Our starting design is a nanobody modelled against the helices of an ESX-1 secretion-associated protein from Pseudonocardiaceae. Every structure and binding effect here is computed rather than measured, and may be mistaken. Numbering is sequential along each chain.

The target: MESDPHVGLARIADVTPRTSAELVSALTRLARMADEWSDVVRGLQEPTRRLVGSAAAASVSMAARRAEEAFLELEMTLGDAQAARRSLPLATPKGEDRRPVV

The starting nanobody: EVQLVESGGGLVQAGGSLRLSCAASGFTASNYTNYWYRQAPGKEREWVAAIKSNGIGFYADSVKGRFTISRDNSKNTVYLQMNSLKPEDTAVYYCNVSAILPDFIFLGYWGQGTQVTVSS

Computed backbone of the complex, before any changes:
Amino acid sequence: MESDPHVGLARIADVTPRTSAELVSALTRLARMADEWSDVVRGLQEPTRRLVGSAAAASVSMAARRAEEAFLELEMTLGDAQAARRSLPLATPKGEDRRPVV
Amino acid sequence: EVQLVESGGGLVQAGGSLRLSCAASGFTASNYTNYWYRQAPGKEREWVAAIKSNGIGFYADSVKGRFTISRDNSKNTVYLQMNSLKPEDTAVYYCNVSAILPDFIFLGYWGQGTQVTVSS
């Protein structure tokens, strides 16, 4: 996984978030990593079954499953953080809960 | 405009079945994780099921084996098939879609909910 200037895992580990915005940024990046990692691991299930065996493939499938569950937990946490932010006194919001996908 | 509209709720006897639908508009639902949540009177909202963009479904322990999440991409609709319903499944059911954008901004959208009532 090489390429662009996205924050790597080591960079996230070096900084303790001090604001909710910094925490949300860190959790969002970790959620993206878990999702991507899980896809890679799941893609290895069949090669593992073929080259090693069915028990090893089941272990790979479980690793992928647990990473997928971690992603879901992080994404649900982001939803909670977003809801908590909306309970605070209003500031001039921008881009709140908008979705740019079509 | 992004919208999620739930339907299919109603009154059903214990042991019965219902299928909930979440029709999405303004975005392609299959690109994101779609969730079902429920909230019973006097309780916190709880997660029920999720379907990831890759099509794999996930379930809370309380509904495993009874509920199935699925999606029809041609209709841009996510379903929750609920079988072997119990009175404790009585709740307002909400669909939710969550997105992490390329610049790492999180967005979440909710439907208005559909009531499911399971009588004993």

The binder's Tyr35, Tyr37, Trp47 and Ala50 cover target Leu72 and Met76. In CDR2, Lys52 forms salt bridges with target Asp35 and Asp39, while CDR3 reaches target Thr28, Arg32 and Leu78. Each variant changes the binder and is compared with the parent sequence, the best design so far.

We begin with p.Phe58Gly and p.Leu101Tyr. Phe58 rests on target Arg65, Glu68, Glu69 and Leu72, and the Leu101 backbone hydrogen-bonds to target Arg32. Predicted affinity declines steeply. No reliable pose emerges; losing the broad ring at 58 is a plausible cause.

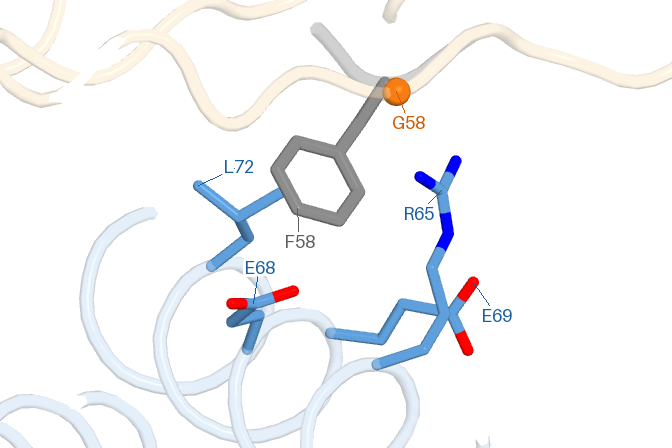
Here p.Phe58Gly is laid onto the parent's pose beside Arg65, Glu68, Glu69 and Leu72, with the old side chain gray, the new orange and target residues blue. These views use one predicted model apiece and draw its polar contacts as dashes; the text counts only contacts that most of the models share.

Next come p.Tyr35Phe and p.Phe104Asp. Tyr35 touches target Leu72 and Met76 and hydrogen-bonds to Glu75; Phe104 lies against target Thr28, Arg29 and Arg32. Predicted binding improves, and this becomes the parent sequence. In a shifted pose, Phe35 keeps the packing without the hydrogen bond, and Asp104 forms salt bridges with both arginines. Charge pairing probably helps, though the two changes arrive together.

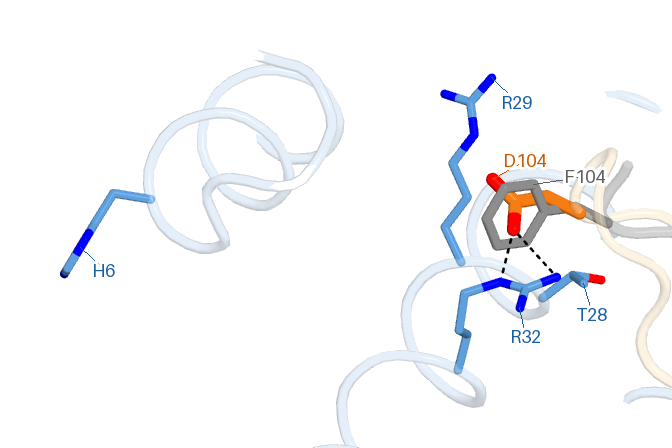
The p.Phe104Asp change is shown with target Thr28, Arg29 and Arg32.

Now consider p.Phe58His, replacing the ring over target Arg65 and Leu72, with p.Ser98Arg, where serine touches target Glu75. Modelled binding appears greatly diminished. His58 retains only Leu72, and Arg98 merely grazes the target, without pairing with Glu75. The smaller, more polar ring may cover its patch poorly.

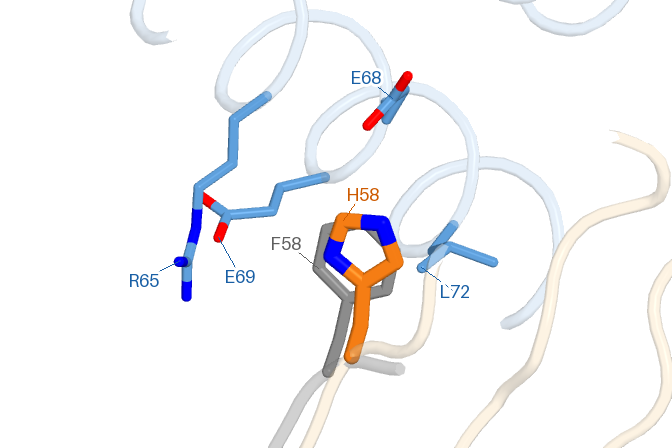
The p.Phe58His change sits beside target Arg65, Glu68, Glu69 and Leu72.

The changes p.Phe35Leu and p.Lys52Ser replace the ring on target Leu72, Glu75 and Met76 and the lysine paired with target Asp35 and Asp39. According to the prediction, the binder becomes much worse at holding the target. It finds no dependable pose. Serine cannot make those salt bridges, though the lost ring may matter too.

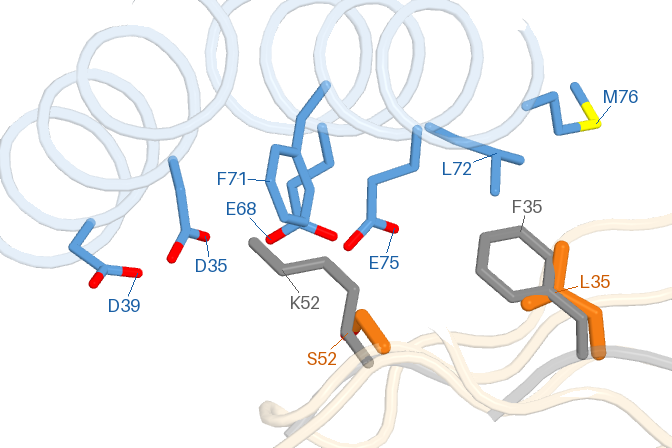
Here are p.Lys52Ser and p.Phe35Leu, with target Asp35, Asp39, Leu72 and Met76.

With p.Ser98Gly and p.Asp104Leu, we alter the contact with target Glu75 and the partner of target Arg29 and Arg32. Set against the parent sequence, this variant is a far weaker predicted binder. The pose moves, Gly98 hardly reaches Glu75, and Leu104 finds no stable contact. Losing the charge pairing probably contributes.

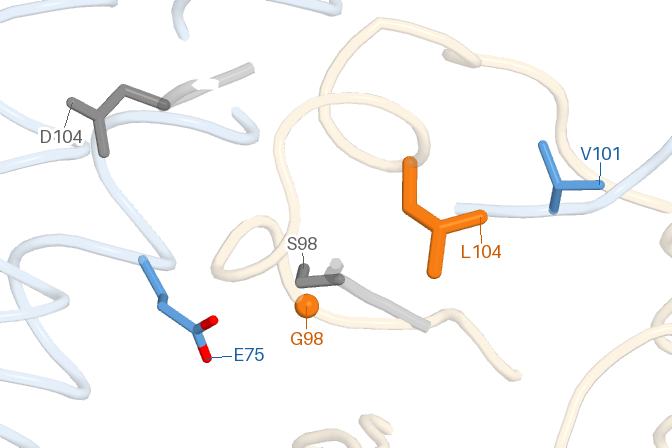
The parent is laid onto the variant's pose to show p.Asp104Leu and p.Ser98Gly, with target Glu75 and Val101.

Take p.Phe35Tyr, over target Leu72, Glu75 and Met76, and p.Ile105Thr, where isoleucine brushes target Thr28. Should the binder carry both, its affinity is expected to hold steady, so the parent stays. Tyr35 regains its hydrogen bond to Glu75, while Thr105 makes no lasting contact. Either ring seems acceptable at 35, which indirectly points to Asp104 for the earlier gain.

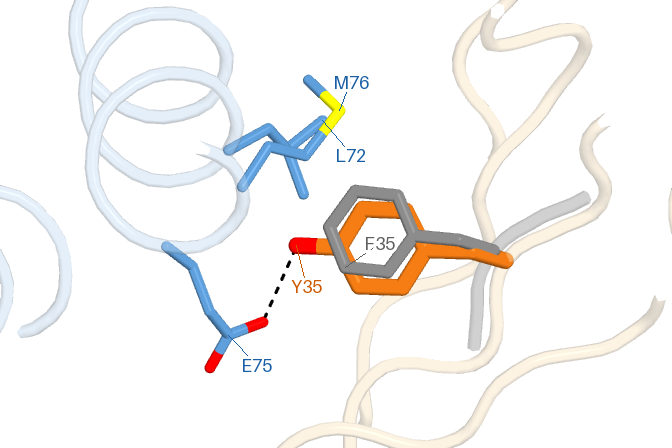
The p.Phe35Tyr change is shown against target Leu72, Glu75 and Met76.

In p.Ser98Pro with p.Phe106Ile, the old residues touch target Glu75, and target Leu78 and Gly79, respectively. Predicted affinity declines. Pro98 adds Leu78, but Ile106 moves to target Val24, Ser25 and Thr28, and CDR2 sheds several contacts. Either change could be reshaping CDR3 and tilting the binder.

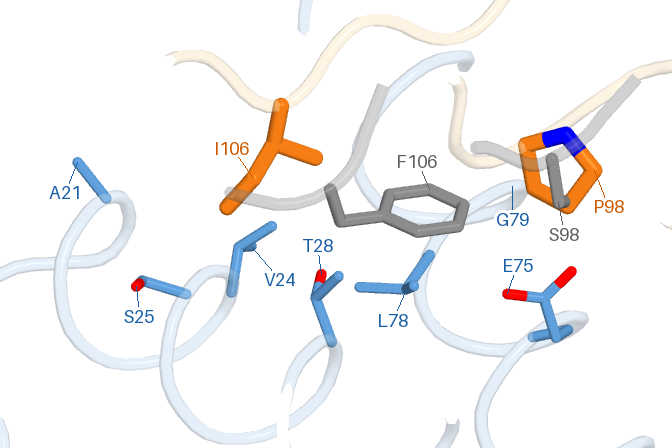
The parent is laid onto the variant's pose to show p.Phe106Ile and p.Ser98Pro, with target Val24, Thr28, Glu75 and Leu78.

Then we have p.Ser98His, beside target Glu75, and p.Leu101Gln, whose backbone bonds to target Arg32. Computed binding is reduced. His98 hydrogen-bonds to the Glu75 backbone, Gln101 keeps the Arg32 bond, and binder Ile100 leaves target Ala31. These contacts do not clearly explain the decline.

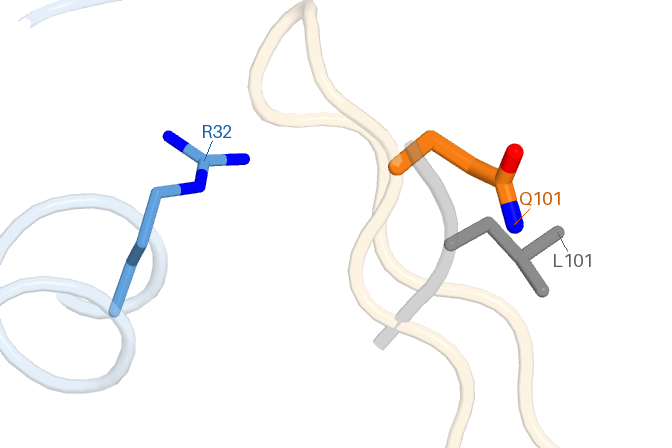
The p.Leu101Gln change appears with target Arg32.

Another variant combines p.Ser98Tyr, at target Glu75, with p.Phe106Leu, at target Leu78 and Gly79. In the model, binding appears sharply diminished. Tyr98 now touches Gly79, while Leu106 keeps Leu78 and bonds through its backbone to target Gln82. Binder Thr33 loses a hydrogen bond to Glu75, so the redistributed bulk may unsettle neighbouring contacts.

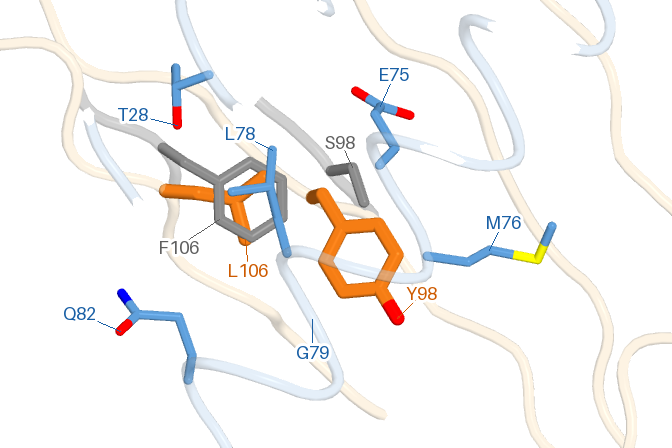
Here p.Phe106Leu and p.Ser98Tyr appear with target Glu75, Leu78, Gly79 and Gln82.

The pair p.Phe35His and p.Phe58Trp replaces two rings that both touch target Leu72. The prediction makes this binder worse at holding the target. Trp58 keeps the same partners, but His35 only hydrogen-bonds to target Glu75, and binder Ala50 also leaves Leu72. A polar bond probably compensates poorly for lost hydrophobic cover.

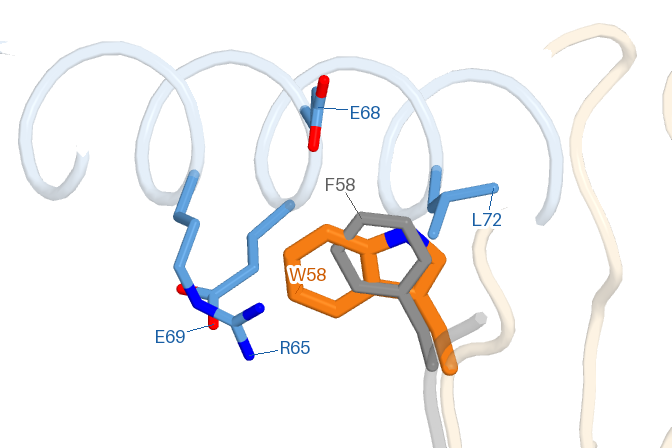
The p.Phe58Trp change is shown over target Arg65, Glu68, Glu69 and Leu72.

Next, p.Asp104Tyr replaces the partner of target Arg29 and Arg32, and p.Ile105Asn alters a glancing contact with target Thr28. This variant is a weaker predicted binder than its parent. Asn105 remains marginal, and Tyr104 packs against all three residues without salt bridges. The arginines seem to prefer an acid to a ring.

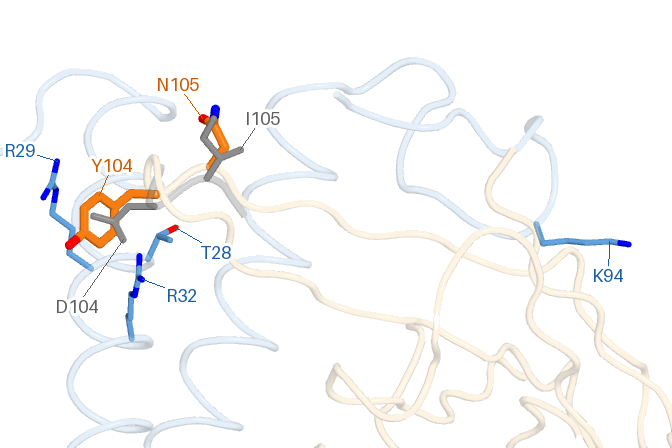
Here are p.Asp104Tyr and p.Ile105Asn, with target Thr28, Arg29 and Arg32.

Consider p.Ile56Lys, where isoleucine leans on target Arg42, and p.Tyr109Met, where tyrosine skims target Pro93. With these changes, affinity is expected to fall a long way. The model settles on no convincing pose. Repulsion between Lys56 and Arg42 is one possible explanation.

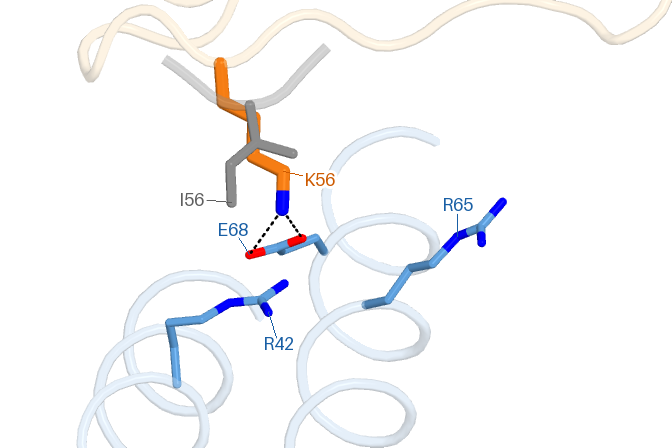
The p.Ile56Lys change is drawn with target Arg42, Arg65 and Glu68.

With p.Phe58Tyr and p.Gly108Ala, we change the ring spanning target Arg65 to Leu72 and a glycine whose backbone bonds to target Gln82. Predicted affinity drops below the parent's. Tyr58 keeps its packing and adds a hydrogen bond to target Glu68, while Ala108 loses the Gln82 bond. The contacts leave the cause uncertain.

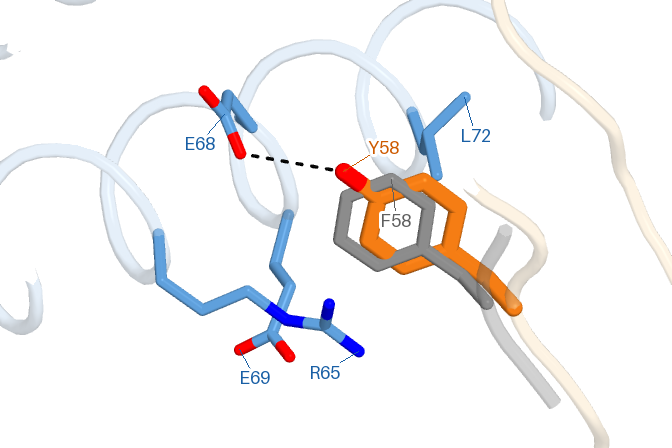
The p.Phe58Tyr change lies beside target Arg65, Glu68, Glu69 and Leu72.

The changes p.Asp104Ser and p.Tyr109Thr replace the acid at target Arg29 and Arg32 and the ring near target Pro93. Computed binding is heavily reduced. The pose shifts, Ser104 has no consistent partner, and Thr109 only brushes target Glu96 and Arg98. Again, the missing salt bridges are a likely contributor.

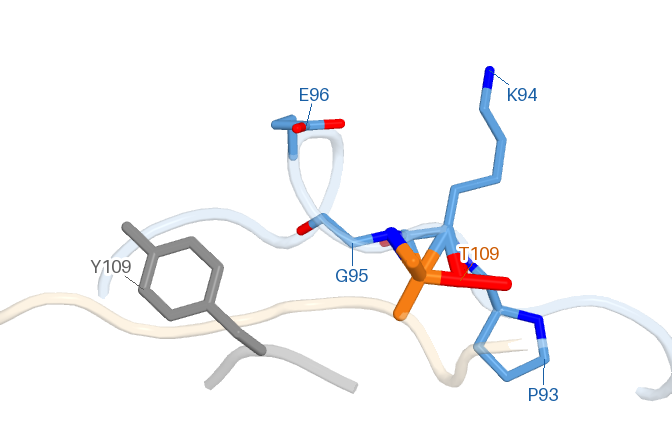
The parent is laid onto the variant's pose to show p.Tyr109Thr, with target Pro93 through Glu96.

Now take p.Ile56Tyr, against target Arg42, and p.Ser98Lys, against target Glu75. Modelled binding appears enhanced, giving us a new parent sequence. Tyr56 both packs against and hydrogen-bonds to Arg42, and Lys98 stretches across Glu75 and Met76. Binder Asn54 and Gly57 gain hydrogen bonds to target Glu68 and Arg65. Better CDR2 anchoring and lysine's added packing could both contribute.

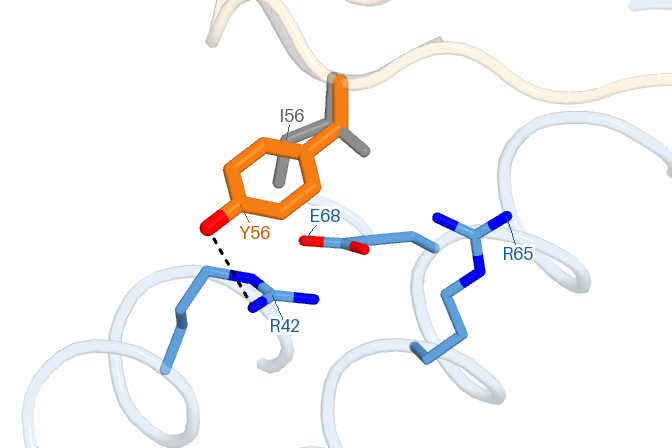
The p.Ile56Tyr change is shown with target Arg42, Arg65 and Glu68.

From that parent, p.Tyr56Asn replaces the ring bonded to target Arg42, and p.Gly108Asp replaces a glycine now only grazing target Gln82. According to the prediction, the binder holds the target better, and both changes carry forward. Asn56 hydrogen-bonds to target Glu68 instead, while Asp108 scarcely touches Gly79 and Gln82. The new bond may help, but neither change is tested alone.

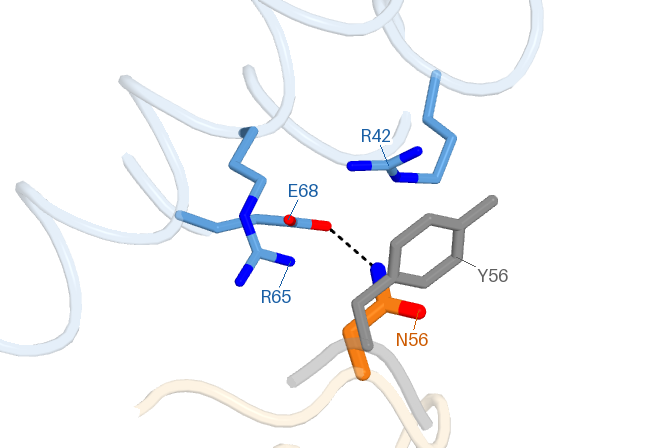
The p.Tyr56Asn change appears with target Arg42, Arg65 and Glu68.

In p.Phe35Ser with p.Ile100Phe, the old residues touch target Leu72 and Met76, and target Thr28, respectively. This variant is a much weaker predicted binder than its parent. Phe100 spreads onto target Ala31, Arg32, Phe71, Glu75 and Leu78, but Ser35 has no stable contact. The extra packing may not repay uncovering Leu72 and Met76, or may itself displace the binder.

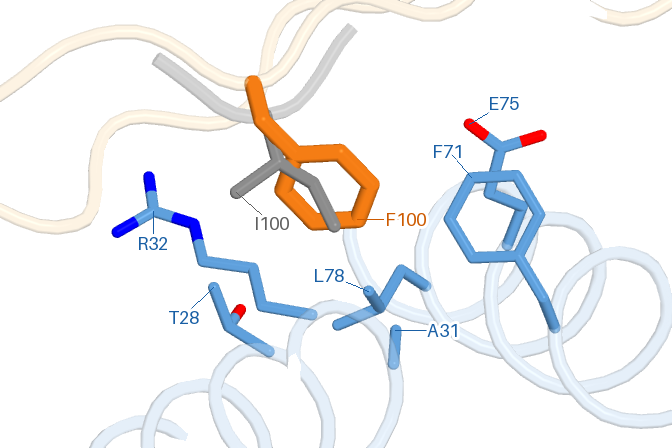
The p.Ile100Phe change is shown among target Thr28, Arg32, Phe71 and Leu78.

The best design therefore carries p.Tyr35Phe, p.Ile56Asn, p.Ser98Lys, p.Phe104Asp and p.Gly108Asp. Its interface is modelled with confidence, and its predicted binding is far better than at the start.

Its sequence: EVQLVESGGGLVQAGGSLRLSCAASGFTASNYTNFWYRQAPGKEREWVAAIKSNGNGFYADSVKGRFTISRDNSKNTVYLQMNSLKPEDTAVYYCNVKAILPDDIFLDYWGQGTQVTVSS

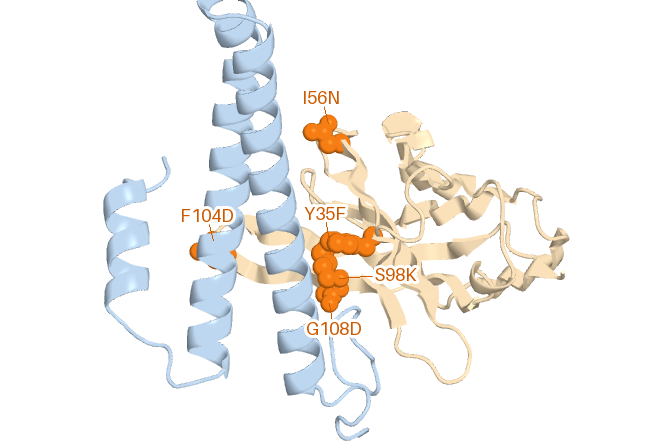
The final complex shows the target in pale blue and the binder in pale orange, with side chains that differ from the start as orange spheres.

So what does this target want? The predictions favor hydrophobic cover on its Leu72 and Met76, from phenylalanine or tyrosine at binder position 35, supported by Tyr37, Trp47, Ala50 and Phe58. They favor keeping binder Phe106 over target Leu78 and Gly79. Around that core, they favor complementary charges, with binder Lys52 at target Asp35 and Asp104 at target Arg32. They also favor binder Asn56 bonding to target Glu68, and Lys98 lying across target Glu75 and Met76.

Because the changes come in pairs, the cautions are inferences. The predictions argue against small or polar residues at binder position 35, replacing Phe58 or Phe106, removing the charge at 52 or 104, and placing lysine at 56. At 98, only lysine appears in an improved variant, so even arginine is no safe substitute.